The target was a UPF0033 domain-containing protein from Gammaproteobacteria, and the sequence used may represent just one domain of it. The binder was a nanobody (VHH) of 114 residues. Nothing was tested at the bench: all structures and all effects on binding came from computation.

Target sequence: MTVEFSVDVELDATRLRCPMPLLKLKQQLNRMSVGQCIRVRATDKGSVRDFAAFLGQVGHRMLEQAEISDEFVFIIQKES

Starting nanobody: DVQLQESGGGLVQAGGSLRLSCAASGSVSDLLMMGWWRQAPGKEREFVARILTSGSTLLADSVKGRFTISIDSAENTLALQMNRLKPEDTAVYYCFAVDDNLYWGQGTQVTVSS

Predicted starting complex, target first:
């Protein structure tokens, strides 16, 4: 089931390798307001585990996660 | 700031083992991740392994089953156990750590002779 929601920030983390996708995501979230959503595109498969662990520690919500044509796409909502 | 100091590199015959260490000091309470990259002569830096504060690990496909990453949180010391070493593992190994910034060590040389 696909959920439609507004995306406030786009982050292109494709062609980046660990730890750069996580670092850039954290930097963007720090500049966002609670409730805003970010879409992240990455190609490093480690980002799946990195993002899941990071979000679990800080409490942001993973709204969507998909793998499309060798890219990983995440939609994350800032909650704190 | 975080300071990183690597040790444990050296020369080893193929099939052998080495254990690298990276001591972290300074403002370490906010670290999210530590890990290792390596750079062989004439090649780009290559991801090797990382460990999150949760204990979750990820290793590059080229080293899975041979390398193990761990951290002693009481001493803030990262370790990389390297087993069944191959000549292609020859490189300078760099420790890294992440909070809101990215920190690198100065590197330690690992040389695997055939």
């Amino acid at each position: 089931m696909t959920v439609e929601f507004s995306v406030d920030v786009e982050l292109d983390a494709t062609r980046l390798r660990c730890p750069m996708p996580l670092l850039k995501l954290k930097q963007q979230l720090n500049r966002m307001s609670v409730g805003q959503c970010i879409r992240v595109r990455a190609t490093d498969k480690g980002s799946v585990r990195d993002f899941a662990a990071f979000l679990g520690q800080v409490g942001h919500r993973m709204l969507e996660q998909a793998e499309i044509s060798d890219e990983f796409v995440f939609i994350i909502q800032k909650e704190s | 700031d975080v300071q990183l100091q690597e040790s444990g590199g050296g020369l080893v015959q193929a099939g052998g083992s080495l254990r690298l260490s990276c001591a972290a000091s300074g403002s370490v309470s906010d670290l999210l991740m530590m890990g290792w990259w390596r750079q062989a002569p004439g090649k780009e830096r290559e991801f090797v392994a990382r460990i999150l504060t949760s204990g979750s690990t990820l290793l590059a496909d080229s080293v899975k089953g041979r390398f193990t990453i761990s951290i002693d949180s009481a001493e803030n010391t990262l370790a990389l156990q390297m087993n069944r070493l191959k000549p292609e593992d020859t490189a300078v190994y760099y420790c890294f750590a992440v909070d809101d910034n990215l920190y690198w060590g100065q590197g330690t040389q690992v040389t695997v002779s055939s």

The site on the target comprised a loop, R17, C18 and P19, and helical residues in two stretches, from M20 to N30 and from K45 to Q57. The nanobody met it with CDR1, CDR2, CDR3 and several framework residues. Numbering ran sequentially along each chain, not by an antibody scheme. Each candidate was built on the parent sequence, meaning the best design up to that point, and compared with it.

The T53D variant seemed to have about the same predicted affinity as the parent sequence. In CDR2, T53 had donated or accepted a hydrogen bond with target Q57, whereas the aspartate only grazed that residue. The bond apparently contributed little, and the mutation was not kept.

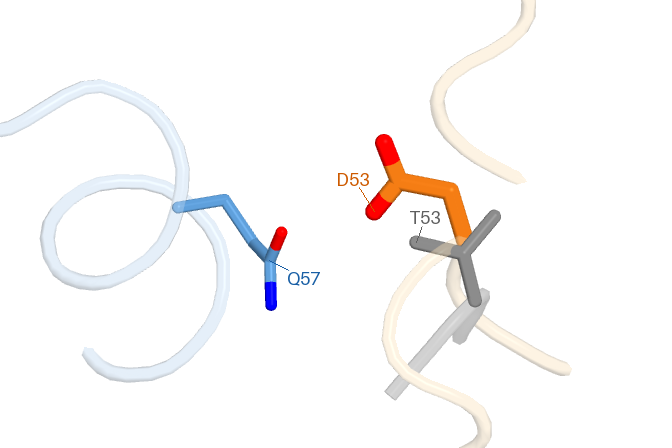
T53D beside target Q57, with the old side chain in gray, the new one in orange and target residues in blue. Here and below, any dashes link polar atoms that lie close in one sampled model; the text goes by what most predictions agree on, which may be fewer bonds.

Introduced into the binder, L58A left the computed affinity essentially unchanged. This CDR2 leucine had only skimmed target G46 and R49, and alanine retained a faint contact with R49. Elsewhere, binder D100 gained a hydrogen bond to target N30, and binder R50 lost its packing against target C18. The leucine seemed to offer little worth preserving, but the parent sequence stood.

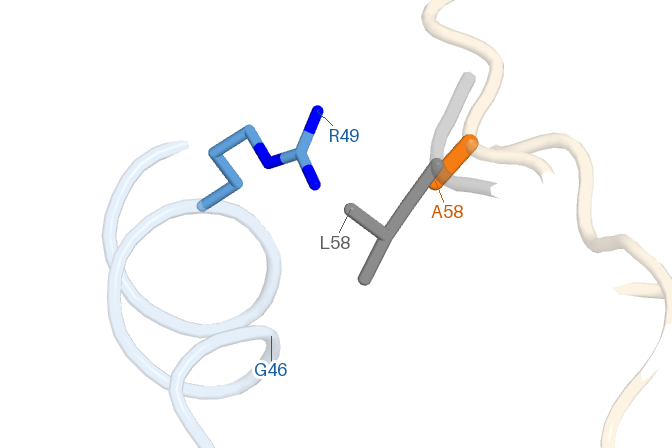
L58A with target G46 and R49.

The predicted affinity conferred by L32N roughly equalled that of the parent sequence. In CDR1, L32 had rested against target F54. Asparagine instead lay against target K26 and hydrogen-bonded to it, while binder D100 bonded to target N30. Polar contacts may have compensated for the lost hydrophobic one. Leucine stayed.

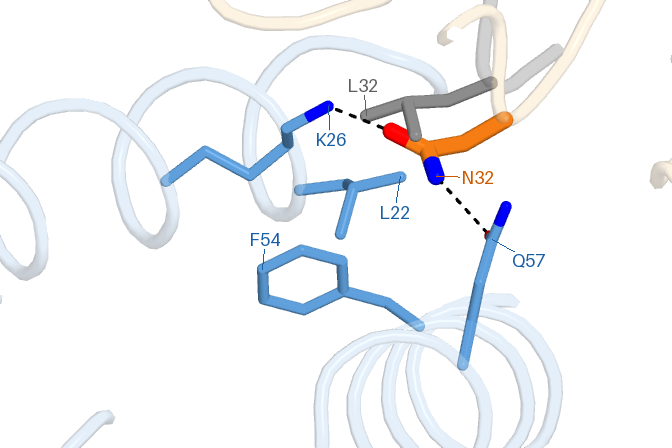
L32N among target L22, K26, F54 and Q57.

V98I against the parent sequence was a tie in modelled binding. The CDR3 valine had touched target P19, and the larger isoleucine reached target L23 as well. The bond from binder D100 to target N30 appeared again, but binder L102 lost contact with P19. This looked like a redistribution of packing with no net gain, and it was not retained.

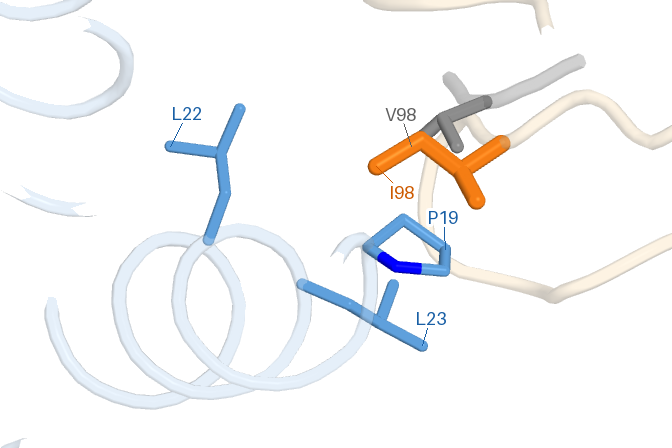
V98I with target P19, L22 and L23.

L32F+S54F appeared to match the parent sequence in predicted affinity. Binder residue 32 exchanged its contact with target F54 for target L22 and K26. Binder residue 54 in CDR2, with no stable contact as serine, now lay against target A53, F54 and Q57, and binder M33 reached target L22. The contacts did not explain why this extra hydrophobic coverage brought no benefit. Neither mutation was kept.

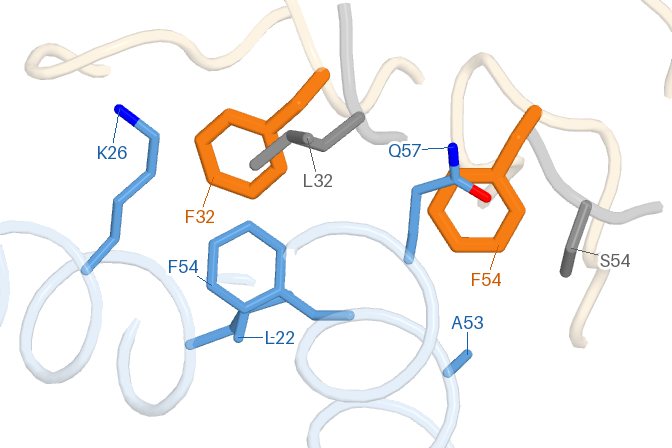
L32F+S54F with target L22, K26, A53, F54 and Q57.

With L32F+F96W in the binder, computed affinity was broadly conserved. This time binder F32 held on to target F54 while adding L22 and K26. In CDR3, tryptophan extended the contact of residue 96 from target P19 to C18, as binder M33 traded target C18 for L22. The larger rings seemed to be accommodated without advantage, and the parent sequence was unchanged.

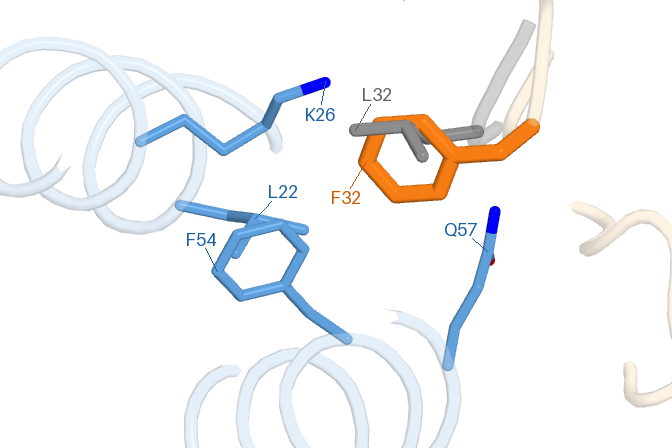
L32F with target L22, K26, F54 and Q57.

The affinity predicted for D100A+N101W trailed that of the parent sequence. In CDR3, D100 had formed a salt bridge with target K26, and N101 had only brushed target L23. The variant could not be placed reliably on the target, so its contacts were unknown. Loss of the charge pair was a plausible cause, but the bulky tryptophan could also have contributed. Both were discarded.

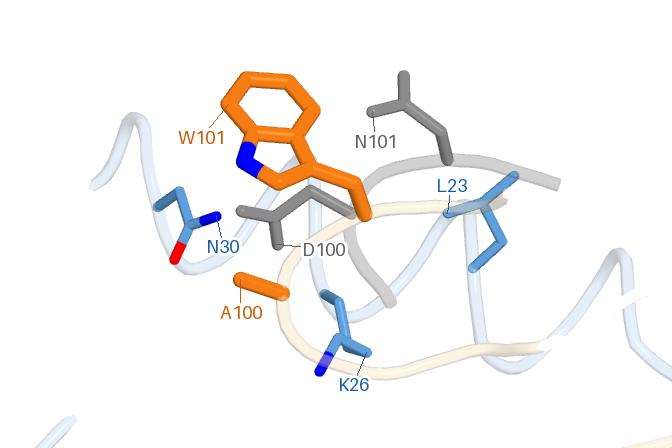
D100A+N101W with target L23, K26 and N30.

For L58R+N101D against the parent sequence, the advantage in predicted binding went to the variant. Where leucine had hardly met target G46 and R49, arginine lay along both and formed a salt bridge with target D50, as suits a long side chain with a positive tip. Binder residue 101 remained marginal to target L23. Binder S54 also settled against target Q57, with backbone and side-chain hydrogen bonds. The contacts pointed toward the arginine, although this pair could not separate the two effects. Both mutations entered the parent sequence.

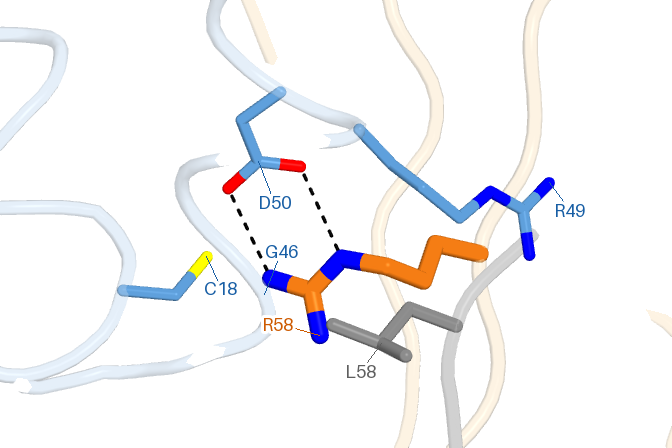
L58R with target C18, G46, R49 and D50.

The L32H variant's predicted affinity was lower than that of the new parent sequence. In this background, L32 touched target L22, K26 and F54, and histidine kept only K26. Binder S54 lost its contacts with target Q57, although binder R58 gained a salt bridge to target D44. Since asparagine had been tolerated earlier, polarity alone was an unlikely explanation; the combined losses at CDR1 and CDR2 may have mattered more. The mutation was dropped.

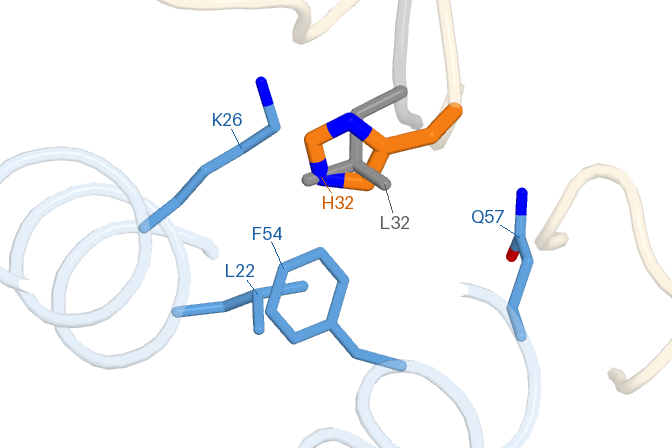
L32H among target L22, K26, F54 and Q57.

Placed in the binder, S56N improved the computed affinity. The CDR2 serine had scarcely reached target A53, while the longer asparagine sat against it. Binder S54 gave up its backbone hydrogen bond to target Q57. A closer fit over the small alanine side chain plausibly outweighed that loss, and S56N was carried forward.

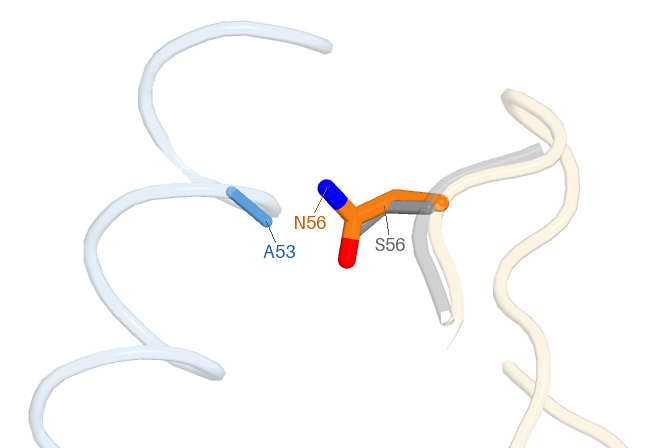
S56N beside target A53.

The modelled affinity conferred by L102Y was about level with that of the parent sequence. The CDR3 leucine had leaned on target P19, and tyrosine covered both P19 and M20. There was apparently room for a ring, but little to gain from reaching the methionine. Leucine was retained.

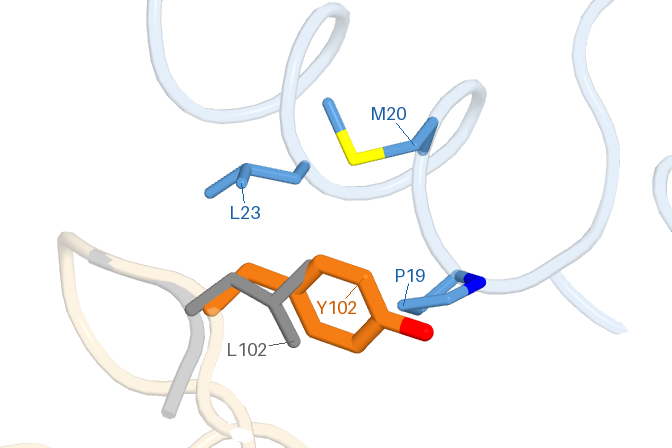
L102Y with target P19, M20 and L23.

R58P+D100T against the parent sequence gave a large advantage to the parent in predicted binding. Binder R58 had lain along target G46 and R49 and paired with D50. Binder D100 had paired with target K26 and made a backbone hydrogen bond to Q27. No dependable bound arrangement emerged for the variant. Both salt bridges were ruled out, and proline may have distorted the CDR2 backbone, so neither mutation could be blamed alone. The pair was rejected.

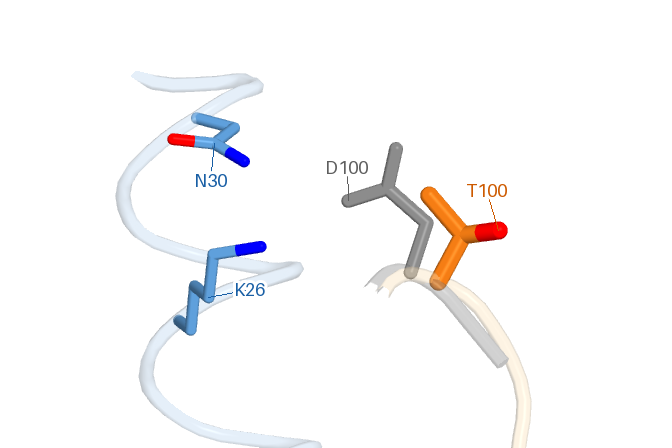
D100T with target K26 and N30, the variant laid onto the pose of the parent sequence.

The L52F variant came out with a higher predicted affinity than the parent sequence. In CDR2, leucine had contacted only target A53, whereas phenylalanine spread across target L22, D50, A53 and F54. Binder V98 lost a contact with target L23. The broad ring probably filled a largely hydrophobic patch between the two helical stretches that leucine had left underused. L52F joined the parent sequence.

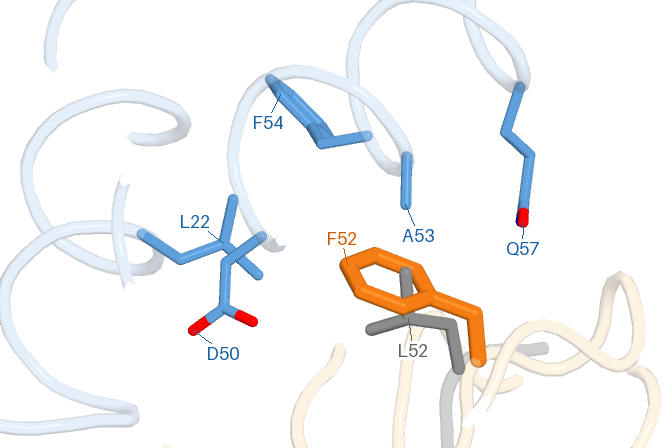
L52F with target L22, D50, A53, F54 and Q57.

Introducing R50G severely compromised the computed affinity. This CDR2 arginine had rested on target C18 and formed a salt bridge with target D50, and glycine made no lasting contact. Binder M33 also lost target P19 and L22, and binder L102 lost P19, although binder W37 gained it. The arginine thus seemed to supply both charge pairing and support for the surrounding interface, and it stayed.

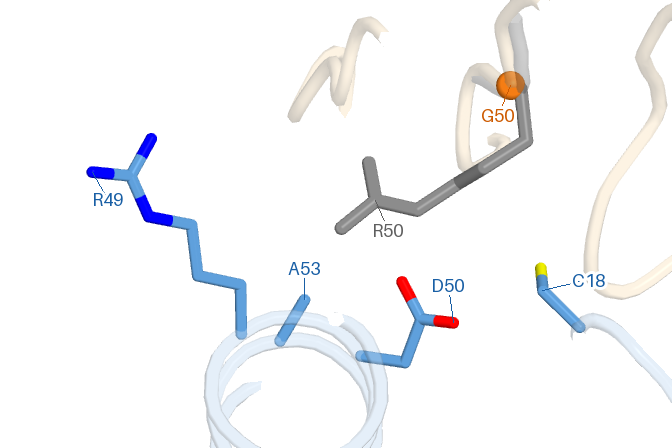
R50G with target C18, R49, D50 and A53.

The affinity predicted for F96I+L102V fell short of that of the parent sequence. Both smaller CDR3 side chains still touched target P19, and binder W37 now did too. However, binder M33 lost target P19 and L22, and binder L32 lost target K26. Reduced bulk around the proline may have shifted the fit of CDR1, though the two mutations were not separated. Neither was kept.

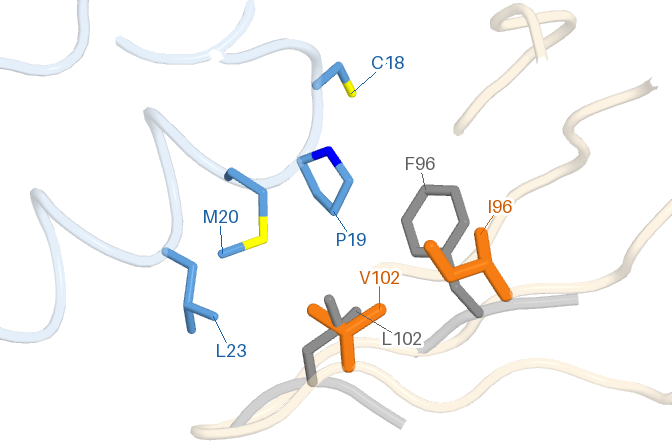
F96I+L102V with target C18, P19, M20 and L23.

D101Y against the parent sequence was a draw in modelled binding. Aspartate had only glanced off target L23 and Q27, and tyrosine barely reached L23. Binder position 101 appeared peripheral, with no need for a negative charge, which suggested that L58R had driven the earlier paired gain. D101 remained.

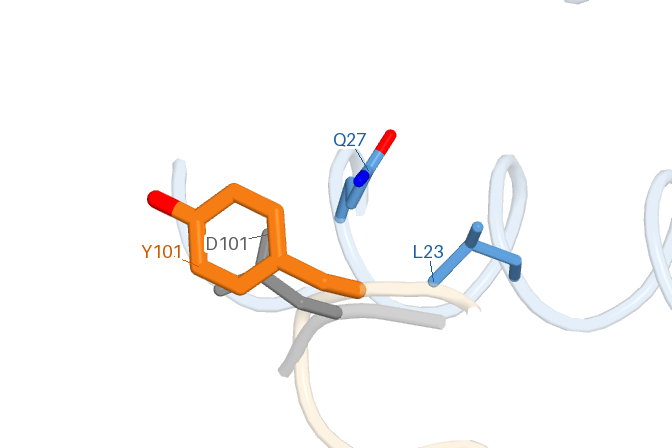
D101Y with target L23 and Q27.

The L32Y+R50F variant had a far lower predicted affinity than the parent sequence. Tyrosine kept target K26 and F54 but lost L22. Phenylalanine still touched target C18 and D50 but could not form a salt bridge. Binder D61 lost its salt bridge to target K45 and binder D99 its backbone bond to target K26, while binder W37 gained target P19. Taken with R50G, this suggested that bulk could not replace the arginine's charge, although the tyrosine may have shared responsibility. Both were discarded.

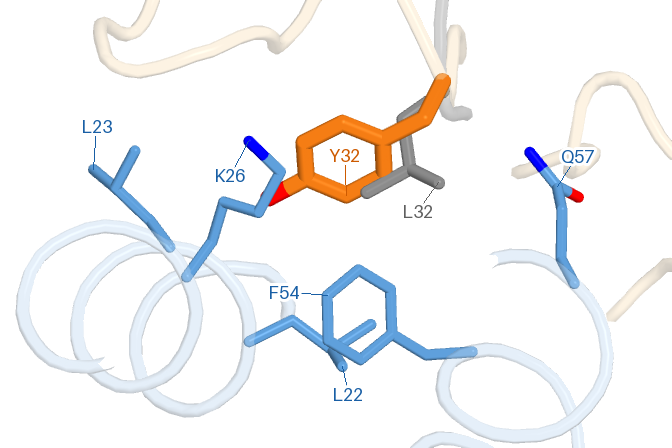
L32Y with target L22, L23, K26, F54 and Q57.

Once in the binder, R58N reduced the computed affinity. Asparagine touched and hydrogen-bonded to target R49, but gave up the arginine's contact with target G46 and its salt bridge to D50. The pairing of binder D61 with target K45 also disappeared. This single mutation supported a contribution from the arginine itself, probably through its reach and charge, and R58 stayed.

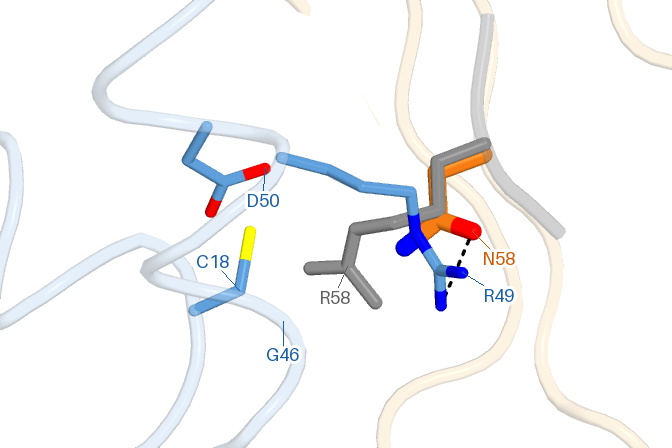
R58N with target C18, G46, R49 and D50.

The best design overall carried L52F+S56N+L58R+N101D. Its predicted binding was far better than that of the starting nanobody, and its interface was modelled with confidence.

Final sequence: DVQLQESGGGLVQAGGSLRLSCAASGSVSDLLMMGWWRQAPGKEREFVARIFTSGNTRLADSVKGRFTISIDSAENTLALQMNRLKPEDTAVYYCFAVDDDLYWGQGTQVTVSS

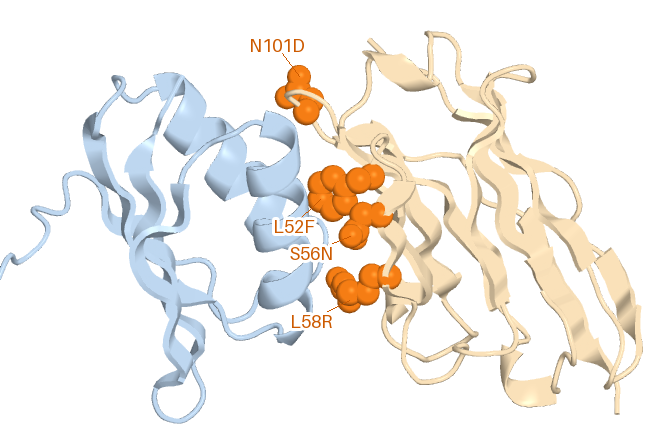
The whole final complex, with the target in pale blue, the binder in pale orange and the side chains that differ from the start as orange spheres.

The predictions favored a binder that engaged the target's helical face closely through CDR2. They called for arginines at binder positions 50 and 58, both paired with target D50, an aromatic ring at 52 over target L22, A53 and F54, and asparagine over serine at 56, against target A53. Around target P19, they favored keeping the bulk of binder F96 and L102, alongside M33 and V98, though larger residues at 96, 98 or 102 brought no evident gain. Aspartate at binder 100, facing target K26, looked worth preserving, but was only ever changed in pairs. Framework contacts from W37, R45 and F47 to the target loop, and from D61 to target K45, were present in the final model but never tested by mutation.

The changes to avoid, according to the predictions, were removing either arginine's charge, shrinking binder 96 and 102 together, and placing histidine at binder 32, where nothing tried improved on leucine. Binder positions 53 and 101 tolerated the single substitutions tried. Extra hydrophobic contact often changed nothing, and the predicted gains came with side chains that filled out CDR2 against the target's G46 to F54 stretch.